A binder at this site has to cover exposed hydrocarbon while also accommodating the charged groups beside it, which are costly to take out of water without a partner. The target was a CheY-like response regulator from Methanocella, possibly one domain of a larger protein, and the binder was a 117-residue nanobody.

Target sequence: MPMIECSPACRVGIAIVEDEKELVKVYEKAFSRRKIEICFIAYDGLEAVKLYLSCTPRPHAVLMDYRLPIMNGLEATSEIKKIDPEAKVIFLSADVSVRDDAMKAGAFAFLKKPASLKEILDTVQKALGRIPAV

Starting nanobody: DVQLVESGGGVVQPGGSLRLSCVASGYISSMLYIGWYRQAPGKEREKVAHIISSGSTNYADSAKGRFTISRDESKNTVYLQMNSLRPEDTAAYYCRAIPLDSIEWYWGQGTLVTVSS

Residues are numbered sequentially along each chain, without an antibody numbering scheme. No assay was involved: every structure was computed, and every outcome was a model's judgement of the interface.

The target's helices presented nonpolar Leu46, Val49 and Leu53 around Lys50, and charged Glu75, Glu79 and Lys82 near the loop carrying Ile70 and Met71. In the starting model, the binder's CDR1 covered the nonpolar patch with Leu32 and Tyr33, CDR2 hydrogen-bonded to the two glutamates, and CDR3 offered backbone hydrogen bonds to Lys50. This design was the first baseline, the running best from which a variant was made and against which it was compared.

## Variant 1: S53I, I98G, P99T

With S53I in CDR2 and I98G and P99T in CDR3, the design ranked far worse. In the baseline, Ser53 had hydrogen-bonded to target Glu79, Ile98 had rested on target Leu46 and Lys50, and the Pro99 backbone had bonded to that lysine. The variant could not be placed reliably on the target. Losing a hydroxyl and loosening CDR3 were both plausible causes.

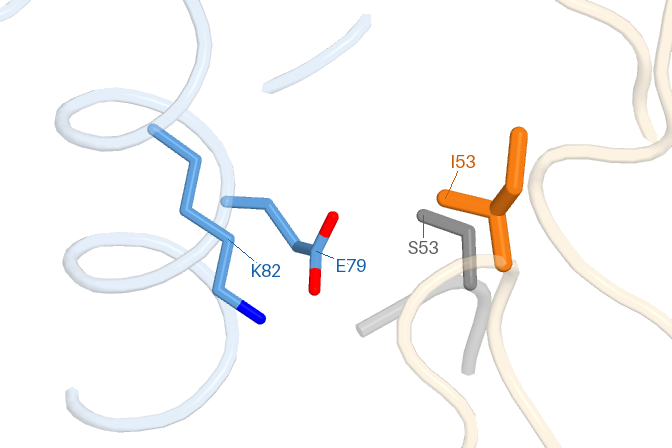
S53I near target Glu79 and Lys82, with the old side chain in gray, the new one in orange and target residues in blue. Only one of the repeated predictions is pictured each time, with dashes for its possible hydrogen bonds; the discussion ignores those that don't recur across predictions.

## Variant 2: L32W, T57R, D101R

Combining L32W, T57R and D101R sharply reduced predicted binding and left the pose uncertain. Binder Leu32 had fitted among target Leu46, Val49, Lys50, Met71 and Glu79, whereas Thr57 and Asp101 had only grazed the target. Tryptophan may have been too bulky for so surrounded a position, though the two arginines could also have contributed.

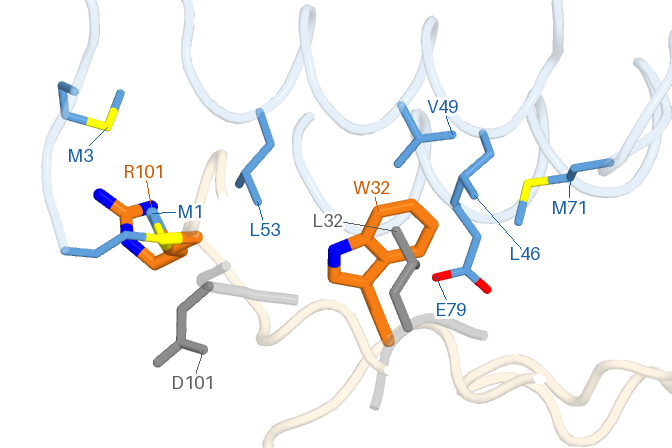
L32W and D101R with target Met1, Met3, Leu46, Val49, Leu53, Met71 and Glu79.

## Variant 3: H50M, I98Q

The pair H50M and I98Q made the nanobody much less likely to bind, by the model. Methionine could not reproduce the hydrogen bond from binder His50 to target Glu75, and glutamine put a long polar side chain where Ile98 had met target Leu46 and Lys50. No dependable pose emerged to show which mattered.

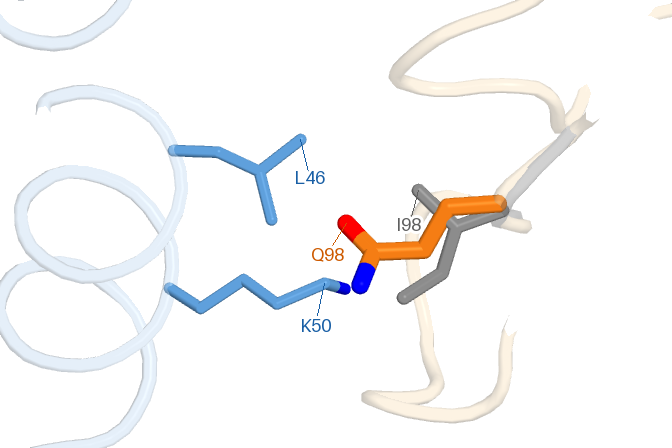
I98Q beside target Leu46 and Lys50, with the variant laid onto the earlier design's pose.

## Variant 4: I52H, S102T

I52H together with S102T gave a large predicted loss. Binder Ile52 had lain against target Met71, Glu75 and Glu79, where a flat, polar ring may have fitted poorly. Ser102 had bonded to target Lys50 through its backbone, which a branched threonine might have shifted. The model settled on no clear arrangement, so both ideas remained conjecture.

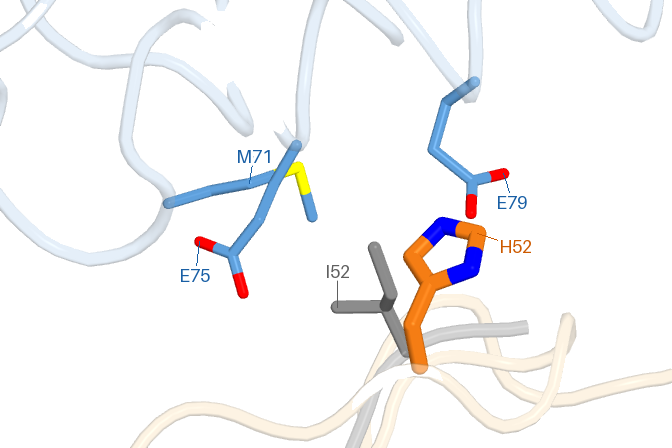
I52H near target Met71, Glu75 and Glu79, superimposed on the earlier design's pose.

## Variant 5: L32F, I52V, D101N

The variant carrying L32F, I52V and D101N ranked far worse and had no trustworthy pose. It enlarged the leucine on the target's nonpolar patch, shortened the isoleucine on target Met71 and neutralized a peripheral aspartate. As in variant 2, crowding by an aromatic ring at binder position 32 was a possible but unisolated cause.

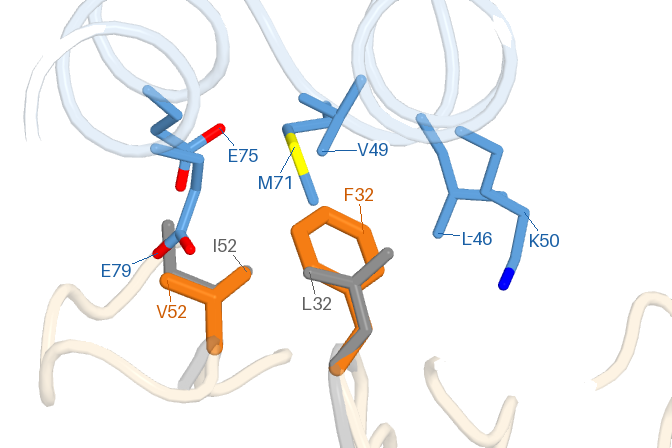
L32F and I52V, overlaid on the earlier design's pose, with target Leu46, Val49, Lys50, Met71, Glu75 and Glu79.

## Variant 6: P99I

On its own, P99I greatly reduced predicted binding. Binder Pro99 had contacted target Lys50 through a backbone hydrogen bond, which isoleucine could in principle also make, yet the complex could no longer be modelled with confidence. The proline ring probably held CDR3 in a shape that presented its backbone to the lysine.

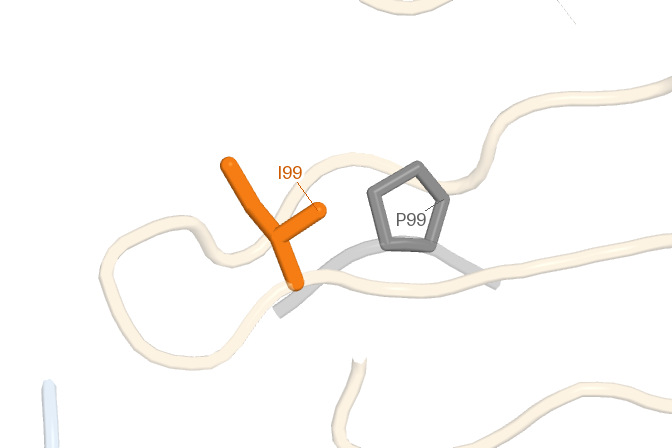
P99I, with no target residue close enough to be drawn.

## Variant 7: S54F, N58Q

Two CDR2 substitutions, S54F and N58Q, produced a steep predicted loss and no convincing placement. Binder Ser54 had bonded to target Glu79 through both backbone and side chain, while Asn58 had merely brushed target Asn72 and Glu75. Trading a hydroxyl for a large nonpolar ring beside a carboxylate seemed the likelier cause.

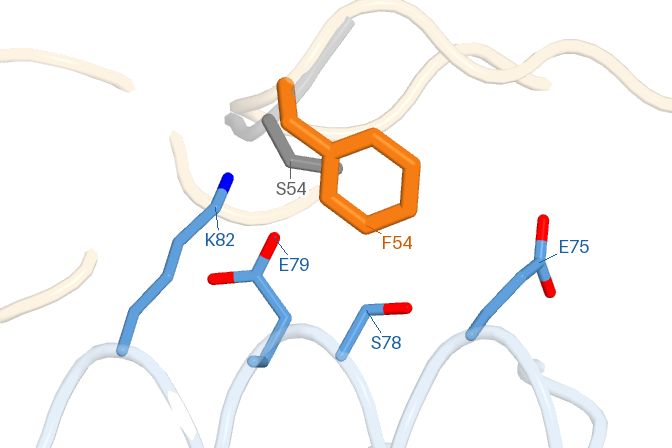
S54F among target Glu75, Ser78, Glu79 and Lys82.

## Variant 8: I98S

The single substitution I98S ranked far better and became the baseline. Binder Ile98 had packed against target Leu46 and Lys50; serine gave up that packing and hydrogen-bonded to Lys50 instead. The backbone of binder Leu100 lost its own bond to the lysine. A small hydroxyl-bearing residue apparently suited the lysine's charged tip better than a branched hydrocarbon did, even at the price of nonpolar contact.

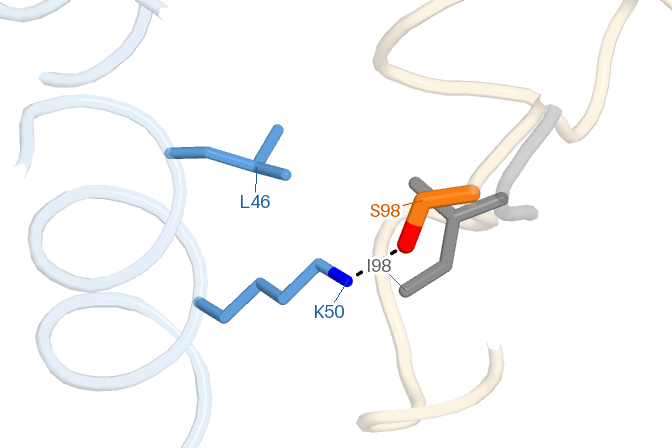
I98S next to target Leu46 and Lys50.

## Variant 9: I52V, S53E, S98T

With I52V, S53E and S98T, predicted binding was strongly reduced. Binder Val52 kept contact with target Met71 but lost Glu75 and Glu79. Thr98 retained the bond to target Lys50 and added packing on it and Leu46, while binder Trp105 lost contact with target Ile70. Binder Glu53 formed a salt bridge with target Lys82, but also put a negative charge beside Glu79, the serine's former partner. That repulsion may have outweighed the salt bridge.

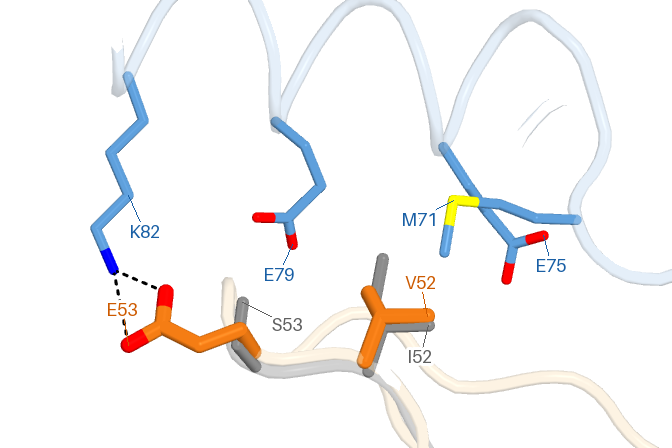
I52V and S53E with target Met71, Glu75, Glu79 and Lys82.

## Variant 10: I103D

I103D left predicted binding essentially unchanged and was not kept. Both isoleucine and aspartate at this CDR3 position made only glancing contact with target Lys50. The new negative charge was presumably too loosely associated with the lysine to matter.

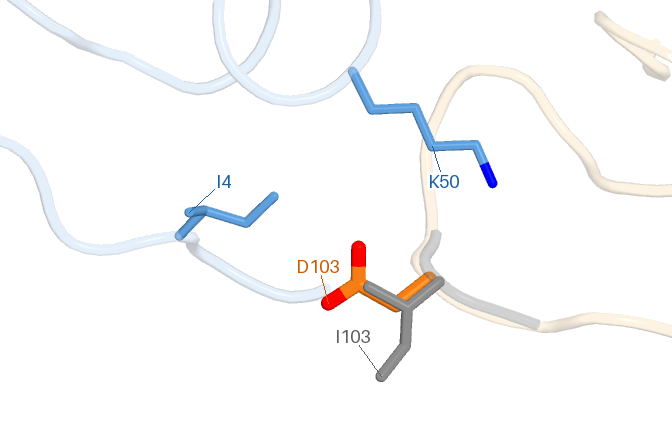
I103D near target Ile4 and Lys50.

## Variant 11: I34T, S98I

Pairing I34T with the reversion S98I made the design far less likely to bind, by the model. Binder position 34 had no lasting target contact with either residue. Ile98 exchanged the hydrogen bond to target Lys50 for its former packing, the Leu100 backbone bond returned, and binder Ser53 switched from target Glu79 to Lys82. The result agreed with variant 8, although an indirect effect of Thr34 could not be excluded.

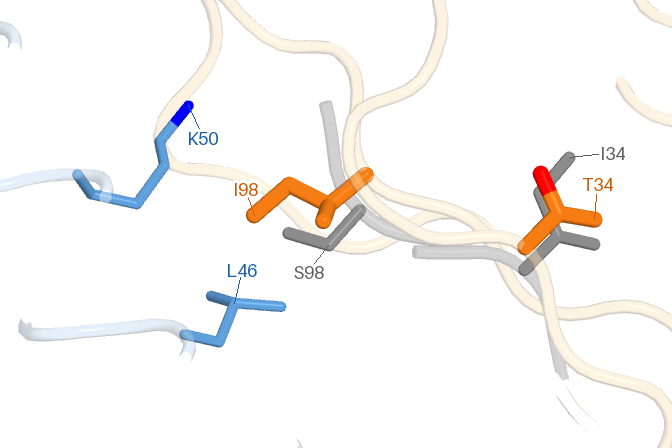
S98I and I34T, with target Leu46 and Lys50.

## Variant 12: I52V, S98I, E104K

The combination of I52V, S98I and E104K ranked worse. Binder Val52 touched only target Met71, and Lys104 lost the glutamate's marginal contact with target Lys50. Binder Ser53 traded its side-chain bond to target Glu79 for a backbone one and also bonded to Lys82. Ile98 again replaced a hydrogen bond to Lys50 with packing as the Leu100 backbone bond returned, making the reversion a likely contributor.

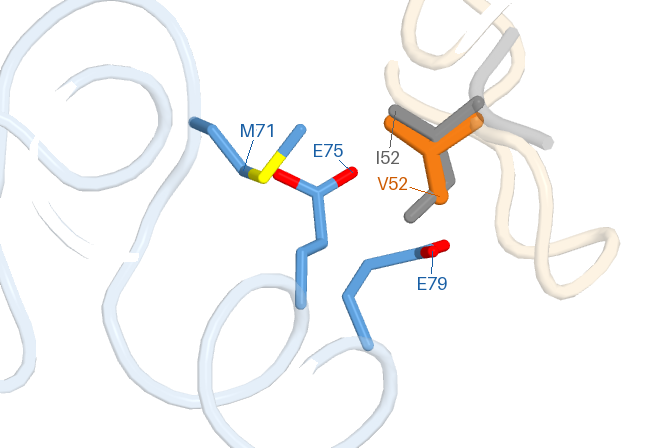
I52V facing target Met71, Glu75 and Glu79.

## Variant 13: I52V, S54T

I52V with S54T brought a predicted gain, and both entered the baseline. Binder Thr54 preserved the serine's two hydrogen bonds to target Glu79 and added packing on Ser78 and Glu79, as might be expected from keeping a hydroxyl and adding a methyl group. Val52 touched target Met71 and Glu79 but not Glu75, and binder Ser53 gained a backbone bond to Glu79. Valine had also appeared in three losing variants, so threonine was the more plausible source of the gain, though it was not tested alone.

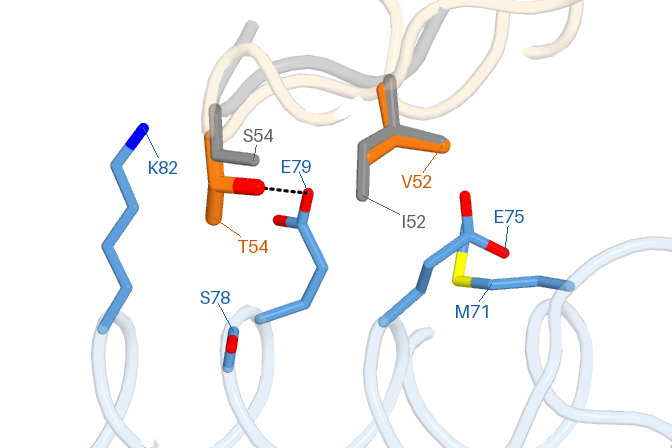
S54T and I52V with target Met71, Glu75, Ser78, Glu79 and Lys82.

## Variant 14: L32H, T54W, L100W

Introducing L32H, T54W and L100W cut predicted binding severely, and the model found no reliable pose. Rings replaced binder Leu32 on the nonpolar patch, Thr54 with its hydroxyl bond to target Glu79, and Leu100 against target Leu53. Any of these could have disturbed the fit.

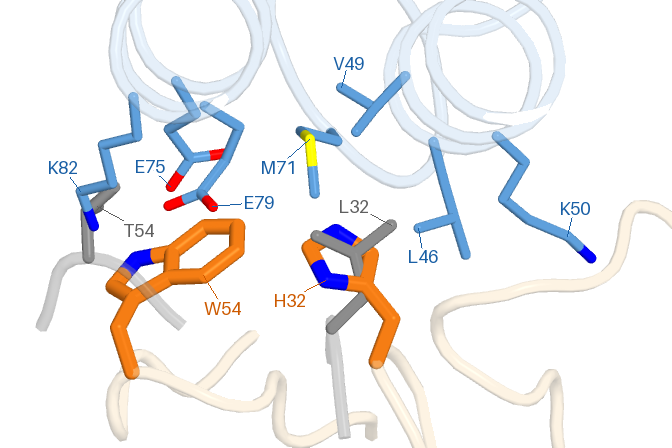
L32H and T54W with target Leu46, Val49, Lys50, Met71, Glu75, Glu79 and Lys82.

## Variant 15: S56F, D101E, I103D

Predicted binding was improved by S56F, D101E and I103D, and all three were carried forward. Binder Ser56 had scarcely reached target Glu75, whereas phenylalanine lay across Leu74, Glu75 and Ser78. Nearby, Val52 regained packing on Glu75, and Thr54 added a hydrogen bond to Ser78 and contact with Lys82. Binder Glu101 made a backbone-to-backbone bond with target Met1, while Asp103 stayed peripheral. Since I103D alone had been neutral earlier, the gain probably came from the other two, perhaps through Phe56 covering previously unused helix surface.

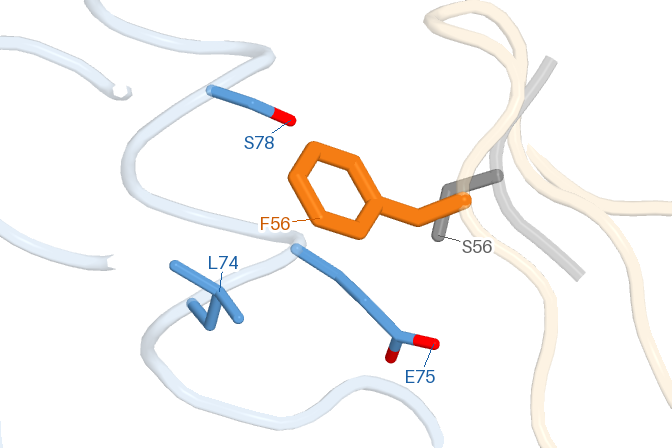
S56F against target Leu74, Glu75 and Ser78.

## Variant 16: T54Y, F56W

T54Y and F56W together ranked far worse. Binder Tyr54 kept the packing and the backbone bond to target Glu79, but lost threonine's side-chain bonds to Ser78 and Glu79. Trp56 covered the same residues as phenylalanine and bonded to Ser78. Binder Val52 lost contact with target Glu75, while Glu101 gained contact with Leu53. The missing short hydroxyl at position 54 was a reasonable explanation, as was crowding between two large rings.

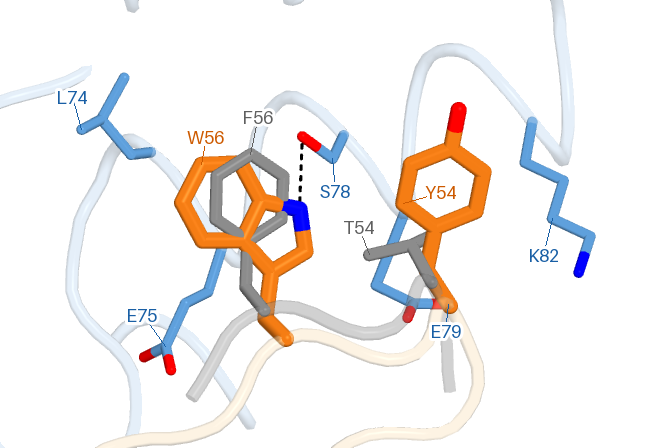
T54Y and F56W with target Leu74, Glu75, Ser78, Glu79 and Lys82.

## What the predictions favored

Variant 15 was the best design overall. It carried I52V, S54T, S56F, I98S, D101E and I103D, ranked far better than the start, and had a confidently predicted interface.

Final nanobody: DVQLVESGGGVVQPGGSLRLSCVASGYISSMLYIGWYRQAPGKEREKVAHIVSTGFTNYADSAKGRFTISRDESKNTVYLQMNSLRPEDTAAYYCRASPLESDEWYWGQGTLVTVSS

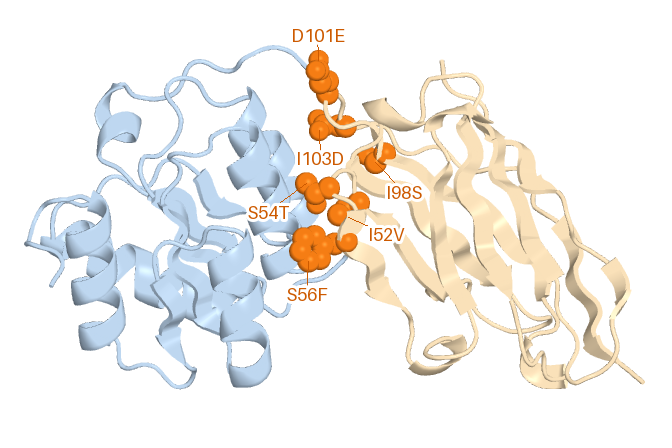
The final complex, with the target in pale blue, the binder in pale orange and the side chains that differ from the start as orange spheres.

Around target Lys50, the predictions favored a small hydrogen-bonding serine at binder position 98 and proline at 99, the two preferences established by single substitutions. Around target Glu75, Ser78 and Glu79, they favored His50 and the short hydroxyl side chains of Ser53 and Thr54. Nonpolar cover came from binder Leu32, Tyr33 and Trp105 around target Leu46, Val52 on Met71, Leu100 on Leu53, and Phe56 beside Leu74.

The predictions argued against isoleucine at binder positions 98 and 99. Less firmly, because other substitutions accompanied them, they disfavored rings at 32 and 54 and a negative charge at 53 beside target Glu79. The favored binder met the target's charged groups with compact polar side chains and backbone, kept leucine on the central nonpolar patch, and placed its added aromatic ring at the edge of the site.